User: What surface does this nanobody cover on its target, thioredoxin from Thioalkalivibrio?

Target: MSQSSSADKPGASGDLPALDAGGFHHRLQEVPGAAVVLFTRRGCSACHAMGDALRRWQVEGDAPALFCVDAEVDTALVREFEVFHLPALFVFVDGEYHGPLQTPPRVPLLRQALQARLRLPPEEAP

Starting nanobody: QVQLVQSGGGLVQAGGSLRLSCAASVRPISTLSIGWYRQAPGKQRELVADINKEGRTKYADSGKGRFTISRDNAKNTVYLQMNRLKPEDTAVYYCHALDFSGNPLSAWGQGTQVTVSS

Computed backbone of the complex, before any changes:
């Protein structure tokens, strides 16, 4: 069980690792500290803009662990987190749900939003 | 816009089976992801099963191995087959349609009571 989920699949170029419904919670429990998960789909320009911003954040070197979920494929996760609009970003800390991020797709704003979210207590998962 | 009409349900003894139906109108069921939820008195609604547009299924641990979600495109209907029912499965069950192509779509069925007696 744990061994088969340890390798992330390569994503697109710039490569946020993809999570699927089967491995989501187990994989995040392996990430110490903050992780940010992007719910996204193909054909969504706002989603692509957010993905691009997250990849730029990785290049700047102070990004949290970053992952993506294909909302058209992993609809069980979409339902679990009540994702009714895309893109959606959620923060996890030490594998536990911490809360959503609401931010334009720009690295300075992403950094600021994460810092603000981390200063708040964790919310109940939806 | 989509309408979901549920049927099935009722009272059954522990160990029994029921099949719930969720029939869609206006839209082909093949263009939708369908989830089944349940809500017991005094508890939060919880996801039980999901089927995506490609037919891939996922189940909550509470019903895994006992519940099966399936889709019949010809009847425009999604089913939840529930076997080896327990009193803990007593709840109102809802189907939910979801689609992100074009304008986002989220629609609920009217709910179906399932009561499992010991």

Model: It covers a helical patch bearing the target's Thr75, Ala76, Val78 and Arg79, plus nearby loops. Numbering is sequential along each chain, without an antibody scheme. All structures and binding effects here are model predictions, so experiments might show something different.

User: The first trial swaps binder Glu54 to Tyr in CDR2, where the glutamate grazes target Glu72. Would that make the binder better?

Model: Probably, yes. Tyr54 rests against target Val73, likely supplying a nonpolar contact while removing a negative charge near target Glu72. The swap is kept.

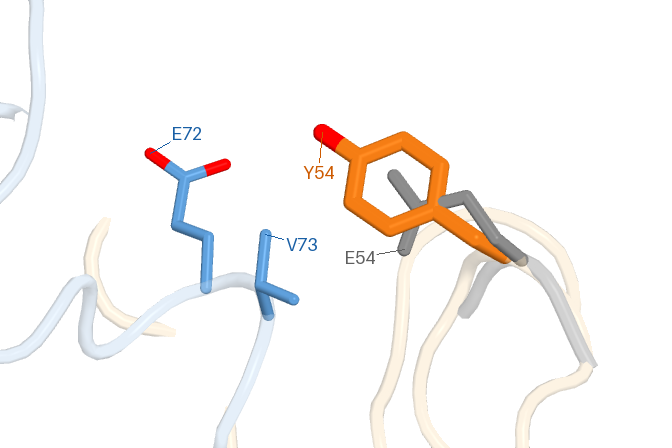
Glu54 to Tyr, with the old side chain gray, the new one orange, and target Glu72 and Val73 blue. In every panel, a dashed line is a polar contact in that particular model; some don't hold up in repeat predictions, and the text doesn't count them.

User: Binder Asp50 in CDR2 hydrogen-bonds to target Thr75 and the Ala76 backbone and salt-bridges Arg79. In CDR3, Leu98 contacts target Val78 and Phe84. Is Asp50 to Ser with Leu98 to Tyr a gain or a loss?

Model: Seemingly a large loss, with no reliable pose predicted. Removing the salt bridge or crowding in a ring could be responsible, but neither swap is isolated.

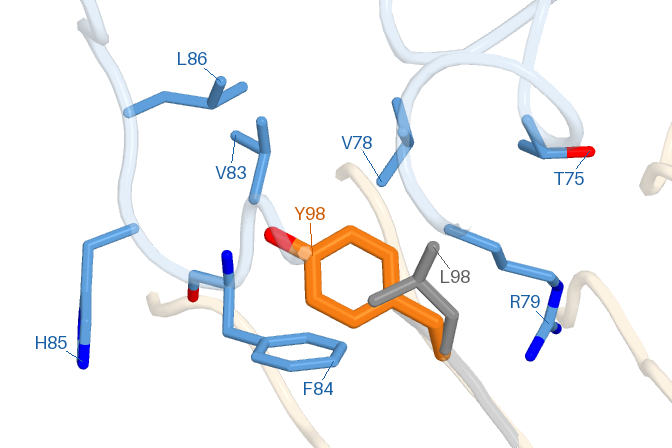
Leu98 to Tyr, overlaid on the earlier pose beside target Val78, Arg79 and Phe84.

User: Binder Lys58 in CDR2 lies against target Ala21 and Ala76. Is Lys58 to Arg harmful or helpful?

Model: Harmful, in the prediction. Arginine hydrogen-bonds to the target's Ala76 backbone but leaves Ala21, while binder Asp50 and Asn52 lose contact with target Thr75. Accommodating its broader tip may unsettle those neighbors.

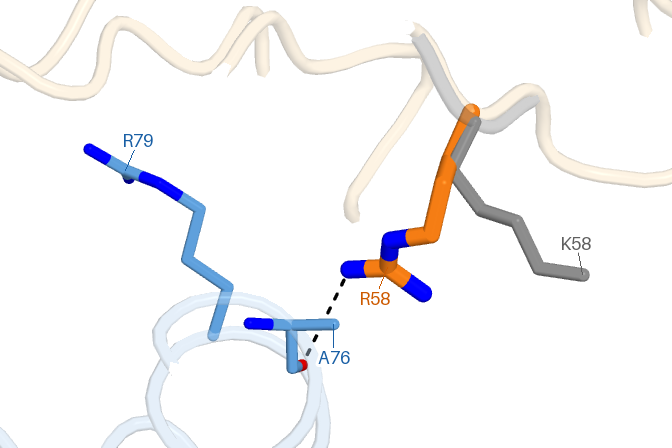
Lys58 to Arg near target Ala76 and Arg79, with the old binder overlaid on the new pose.

User: Would binder Asp50 to Trp, replacing the partner of target Thr75, Ala76 and Arg79, be a gain or a loss?

Model: A large predicted loss, and no convincing complex emerges. A bulky, neutral ring probably fits poorly here, and it cannot replace the salt bridge.

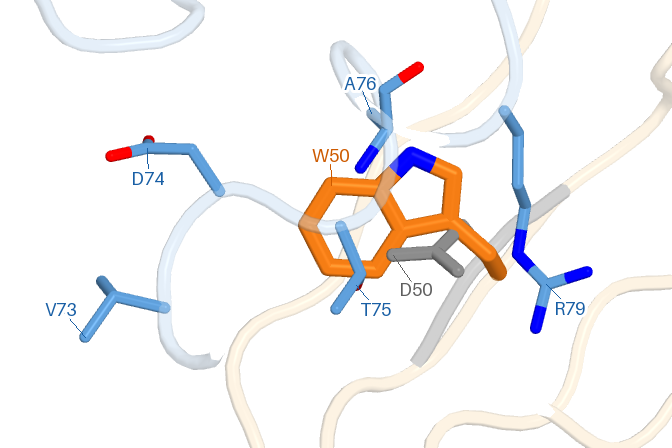
Asp50 to Trp, overlaid on the earlier pose beside target Thr75, Ala76 and Arg79.

User: Binder Ser33 in CDR1 hydrogen-bonds to target Thr75 and Arg79. Does Ser33 to Lys disrupt association?

Model: Yes, severe disruption is predicted, leaving the binder's placement uncertain. Lysine is probably too long, and brings positive charge toward target Arg79.

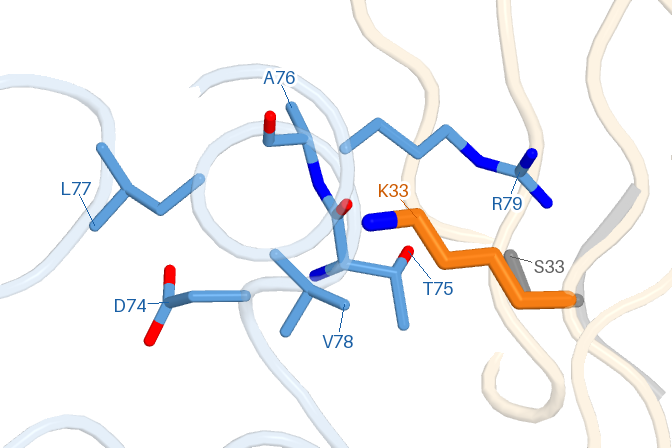
Ser33 to Lys, overlaid on the earlier pose beside target Thr75 and Arg79.

User: In CDR1, Ile29 has no lasting target contact and Ile34 only brushes target Arg79. Determine whether binding rises after Ile29 to Phe with Ile34 to Thr.

Model: No, predicted binding falls sharply, without a dependable pose. The contacts don't explain this, though either swap might disturb the nanobody's own packing.

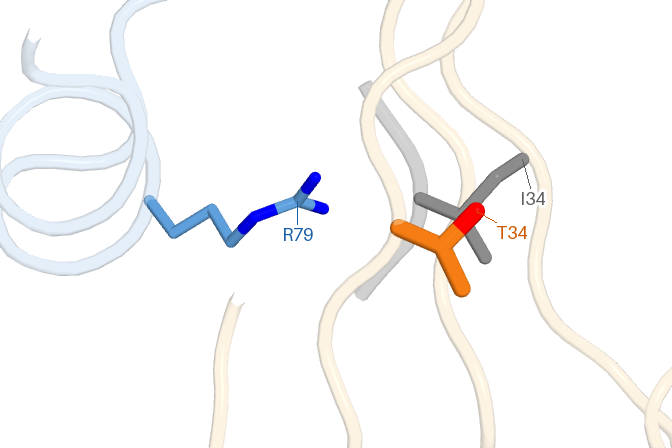
Ile34 to Thr near target Arg79.

User: Would binder Ile29 to Val with Lys58 to Val make the design better? The isoleucine lacks a steady target partner, and the lysine touches target Ala21 and Ala76.

Model: Probably, yes. Val29 still lacks a partner, while Val58 touches both alanines. Binder Tyr37 gains a hydrogen bond to target Arg79, although binder Asn52 and His96 lose contact with target Thr75 and Phe84, respectively. Compact, nonpolar valine may suit the alanines, but either swap could account for the gain. Both join Tyr54 in the best design so far.

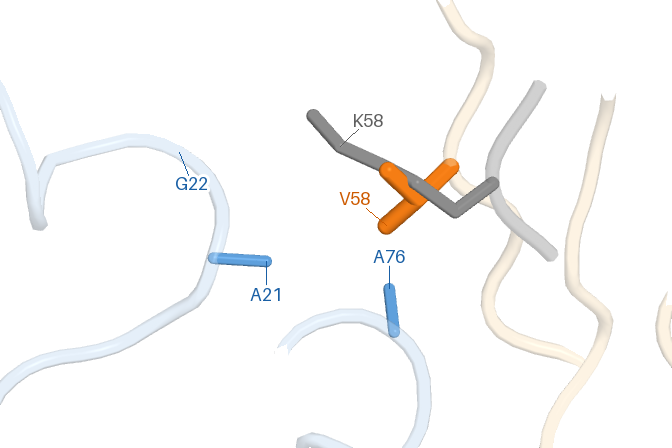
Lys58 to Val near target Ala21, Gly22 and Ala76.

User: Binder Tyr54 now only skims target Glu72 and Val73. In your view, is Tyr54 to Ile a gain or a loss?

Model: Seemingly a loss. Isoleucine holds no steady target contact in the model, perhaps because it lacks the ring's reach.

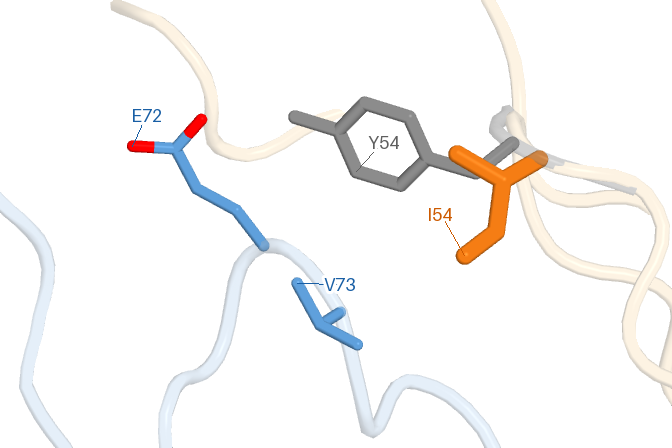
Tyr54 to Ile near target Glu72 and Val73.

User: Binder Asp50 still bonds with target Thr75, Ala76 and Arg79. Is Asp50 to Glu harmful or helpful?

Model: Very harmful, by prediction. Glutamate keeps the hydrogen bonds and salt bridge but no longer nestles against target Ala76. Binder Phe100 loses a backbone hydrogen bond to target Arg41, while binder His96 regains target Phe84. These modest changes hardly explain so large a drop, but length seems to matter as well as charge.

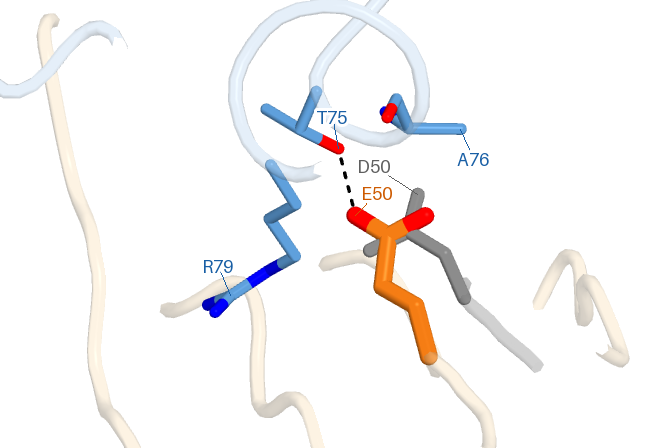
Asp50 to Glu near target Thr75, Ala76 and Arg79.

User: Binder Asn52 in CDR2 hydrogen-bonds to the backbone of target Val73. Would Asn52 to Tyr be a gain or a loss?

Model: A large computed loss. Tyrosine trades that bond for contact with target Thr75, and the binder shifts, separating its Ser33 from Thr75 and its framework Leu47 from target Arg79. The ring probably needs more room than this site offers.

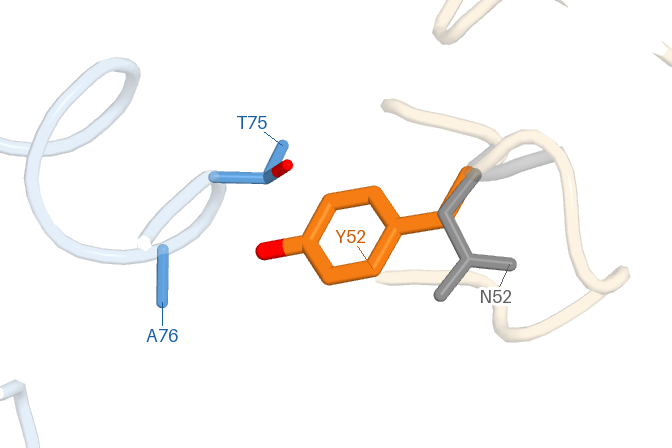
Asn52 to Tyr near target Thr75 and Ala76, with the old binder overlaid on the new pose.

User: Binder Ile34 sits just within reach of target Arg79. Does Ile34 to Leu disrupt association?

Model: Yes, association is predicted to weaken. Leucine makes the same faint contact, so the interface offers no clear explanation.

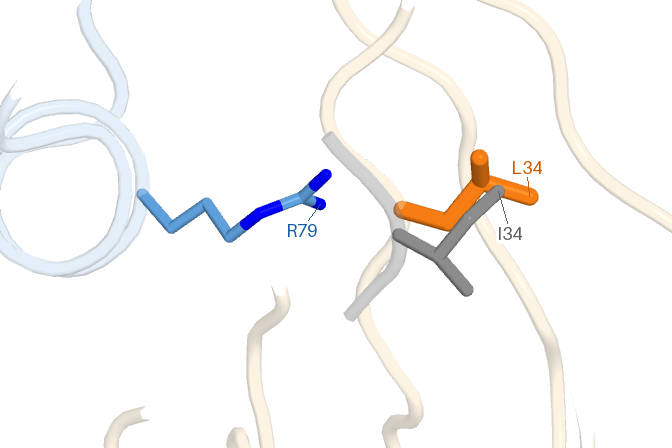
Ile34 to Leu near target Arg79.

User: Binder Pro104 in CDR3 grazes target Phe84. Determine whether binding rises after Pro104 to Leu.

Model: Yes, predicted binding rises. Leucine settles against target Val83 and Phe84, probably covering this hydrophobic patch more fully. Binder Phe100 exchanges target Val78 and Phe84 for Arg41 and Glu72, and binder Tyr37 loses its hydrogen bond to target Arg79. The swap is carried forward.

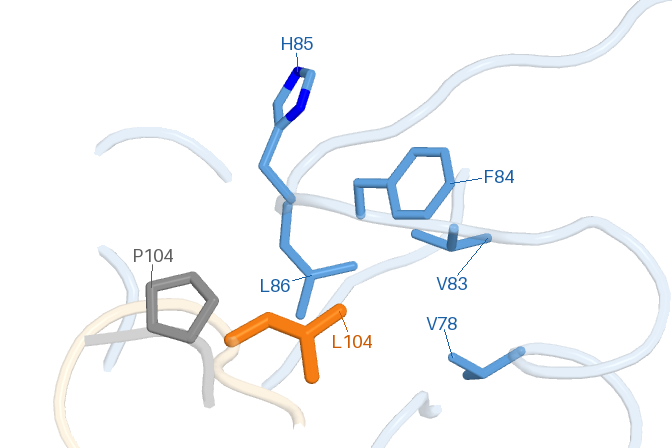
Pro104 to Leu near target Val83, Phe84 and His85.

User: Binder Ile51 in CDR2 lightly touches target Thr75. Would Ile51 to Val make the binder better?

Model: Probably not; it looks about unchanged. Valine makes the same marginal contact, suggesting that the extra carbon adds little. The best design so far keeps Ile51.

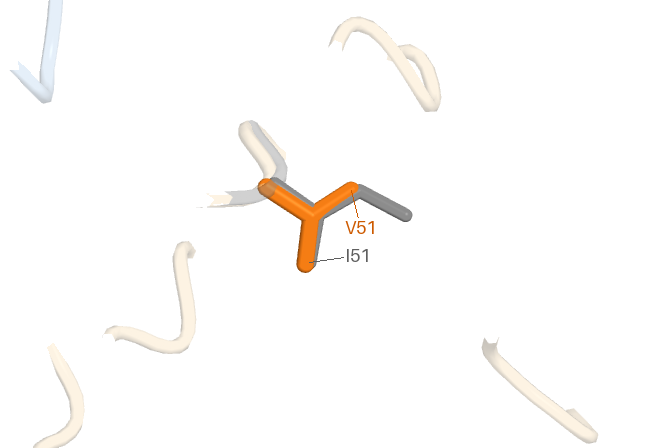
Ile51 to Val, with no target residue close enough to draw.

User: Binder Ser33 bonds with target Thr75 and Arg79, while Tyr59 in CDR2 has no steady target partner. Is Ser33 to Gln with Tyr59 to Leu a gain or a loss?

Model: Seemingly a large loss, with no trustworthy placement predicted. Glutamine, like lysine, may overfill position 33, though the Tyr59 swap could contribute.

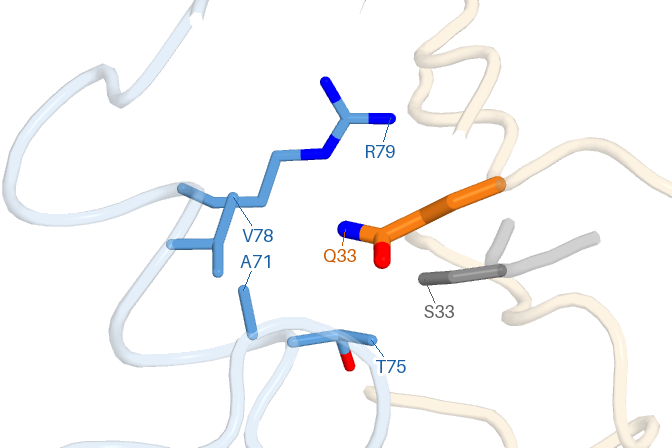
Ser33 to Gln near target Thr75, Val78 and Arg79.

User: In CDR3, Leu98 now contacts target Thr75, Val78 and Arg79, and the Gly102 backbone hydrogen-bonds to target Arg41. Is Leu98 to Trp with Gly102 to Arg harmful or helpful?

Model: Very harmful in the model, which finds no reliable arrangement. Tryptophan may crowd the helix, or arginine may strain the loop and repel target Arg41. This trial cannot separate them.

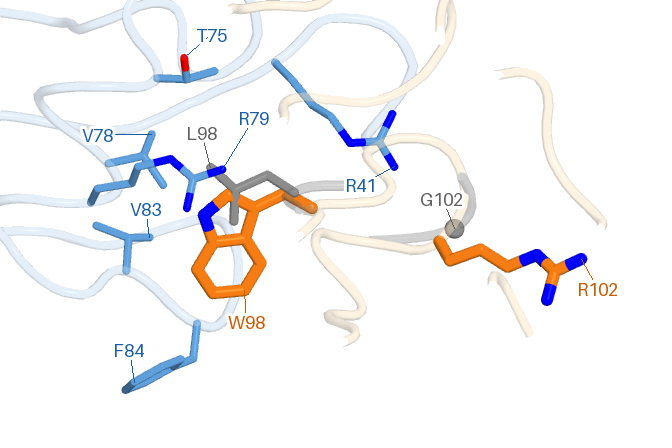
Leu98 to Trp and Gly102 to Arg near target Arg41, Val78, Arg79 and Phe84.

User: Which design is best overall?

Model: The one combining Ile29 to Val, Glu54 to Tyr, Lys58 to Val and Pro104 to Leu. It is predicted to be far better than the start, with a confidently modelled interface.

Final nanobody: QVQLVQSGGGLVQAGGSLRLSCAASVRPVSTLSIGWYRQAPGKQRELVADINKYGRTVYADSGKGRFTISRDNAKNTVYLQMNRLKPEDTAVYYCHALDFSGNLLSAWGQGTQVTVSS

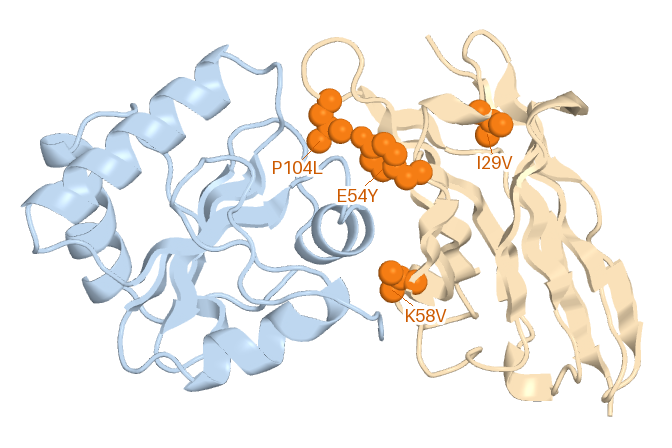
The final complex, with the target pale blue, the binder pale orange and changed side chains as orange spheres.

User: What does this target want from a binder?

Model: The predictions favor short polar side chains at the center: binder Ser33 and Asp50 bonding to target Thr75 and Arg79, and binder Asn52 reaching the target's Val73 backbone. Binder His96 and Leu98 also hold the helix, while Lys53 pairs with target Glu72.

Around that center, they favor nonpolar contact, with binder Tyr54 on target Val73, binder Leu104 on target Val83 and Phe84, and possibly binder Val58 on target Ala76. The binder's Phe100, Gly102 and Asn103 engage the target loops around Arg41 and Leu86.

They argue against longer side chains at binder positions 33, 50 and 52, even with charge preserved, against arginine at 58, and against replacing Ile34. Large rings at 98 also look risky, though that evidence comes only from paired swaps.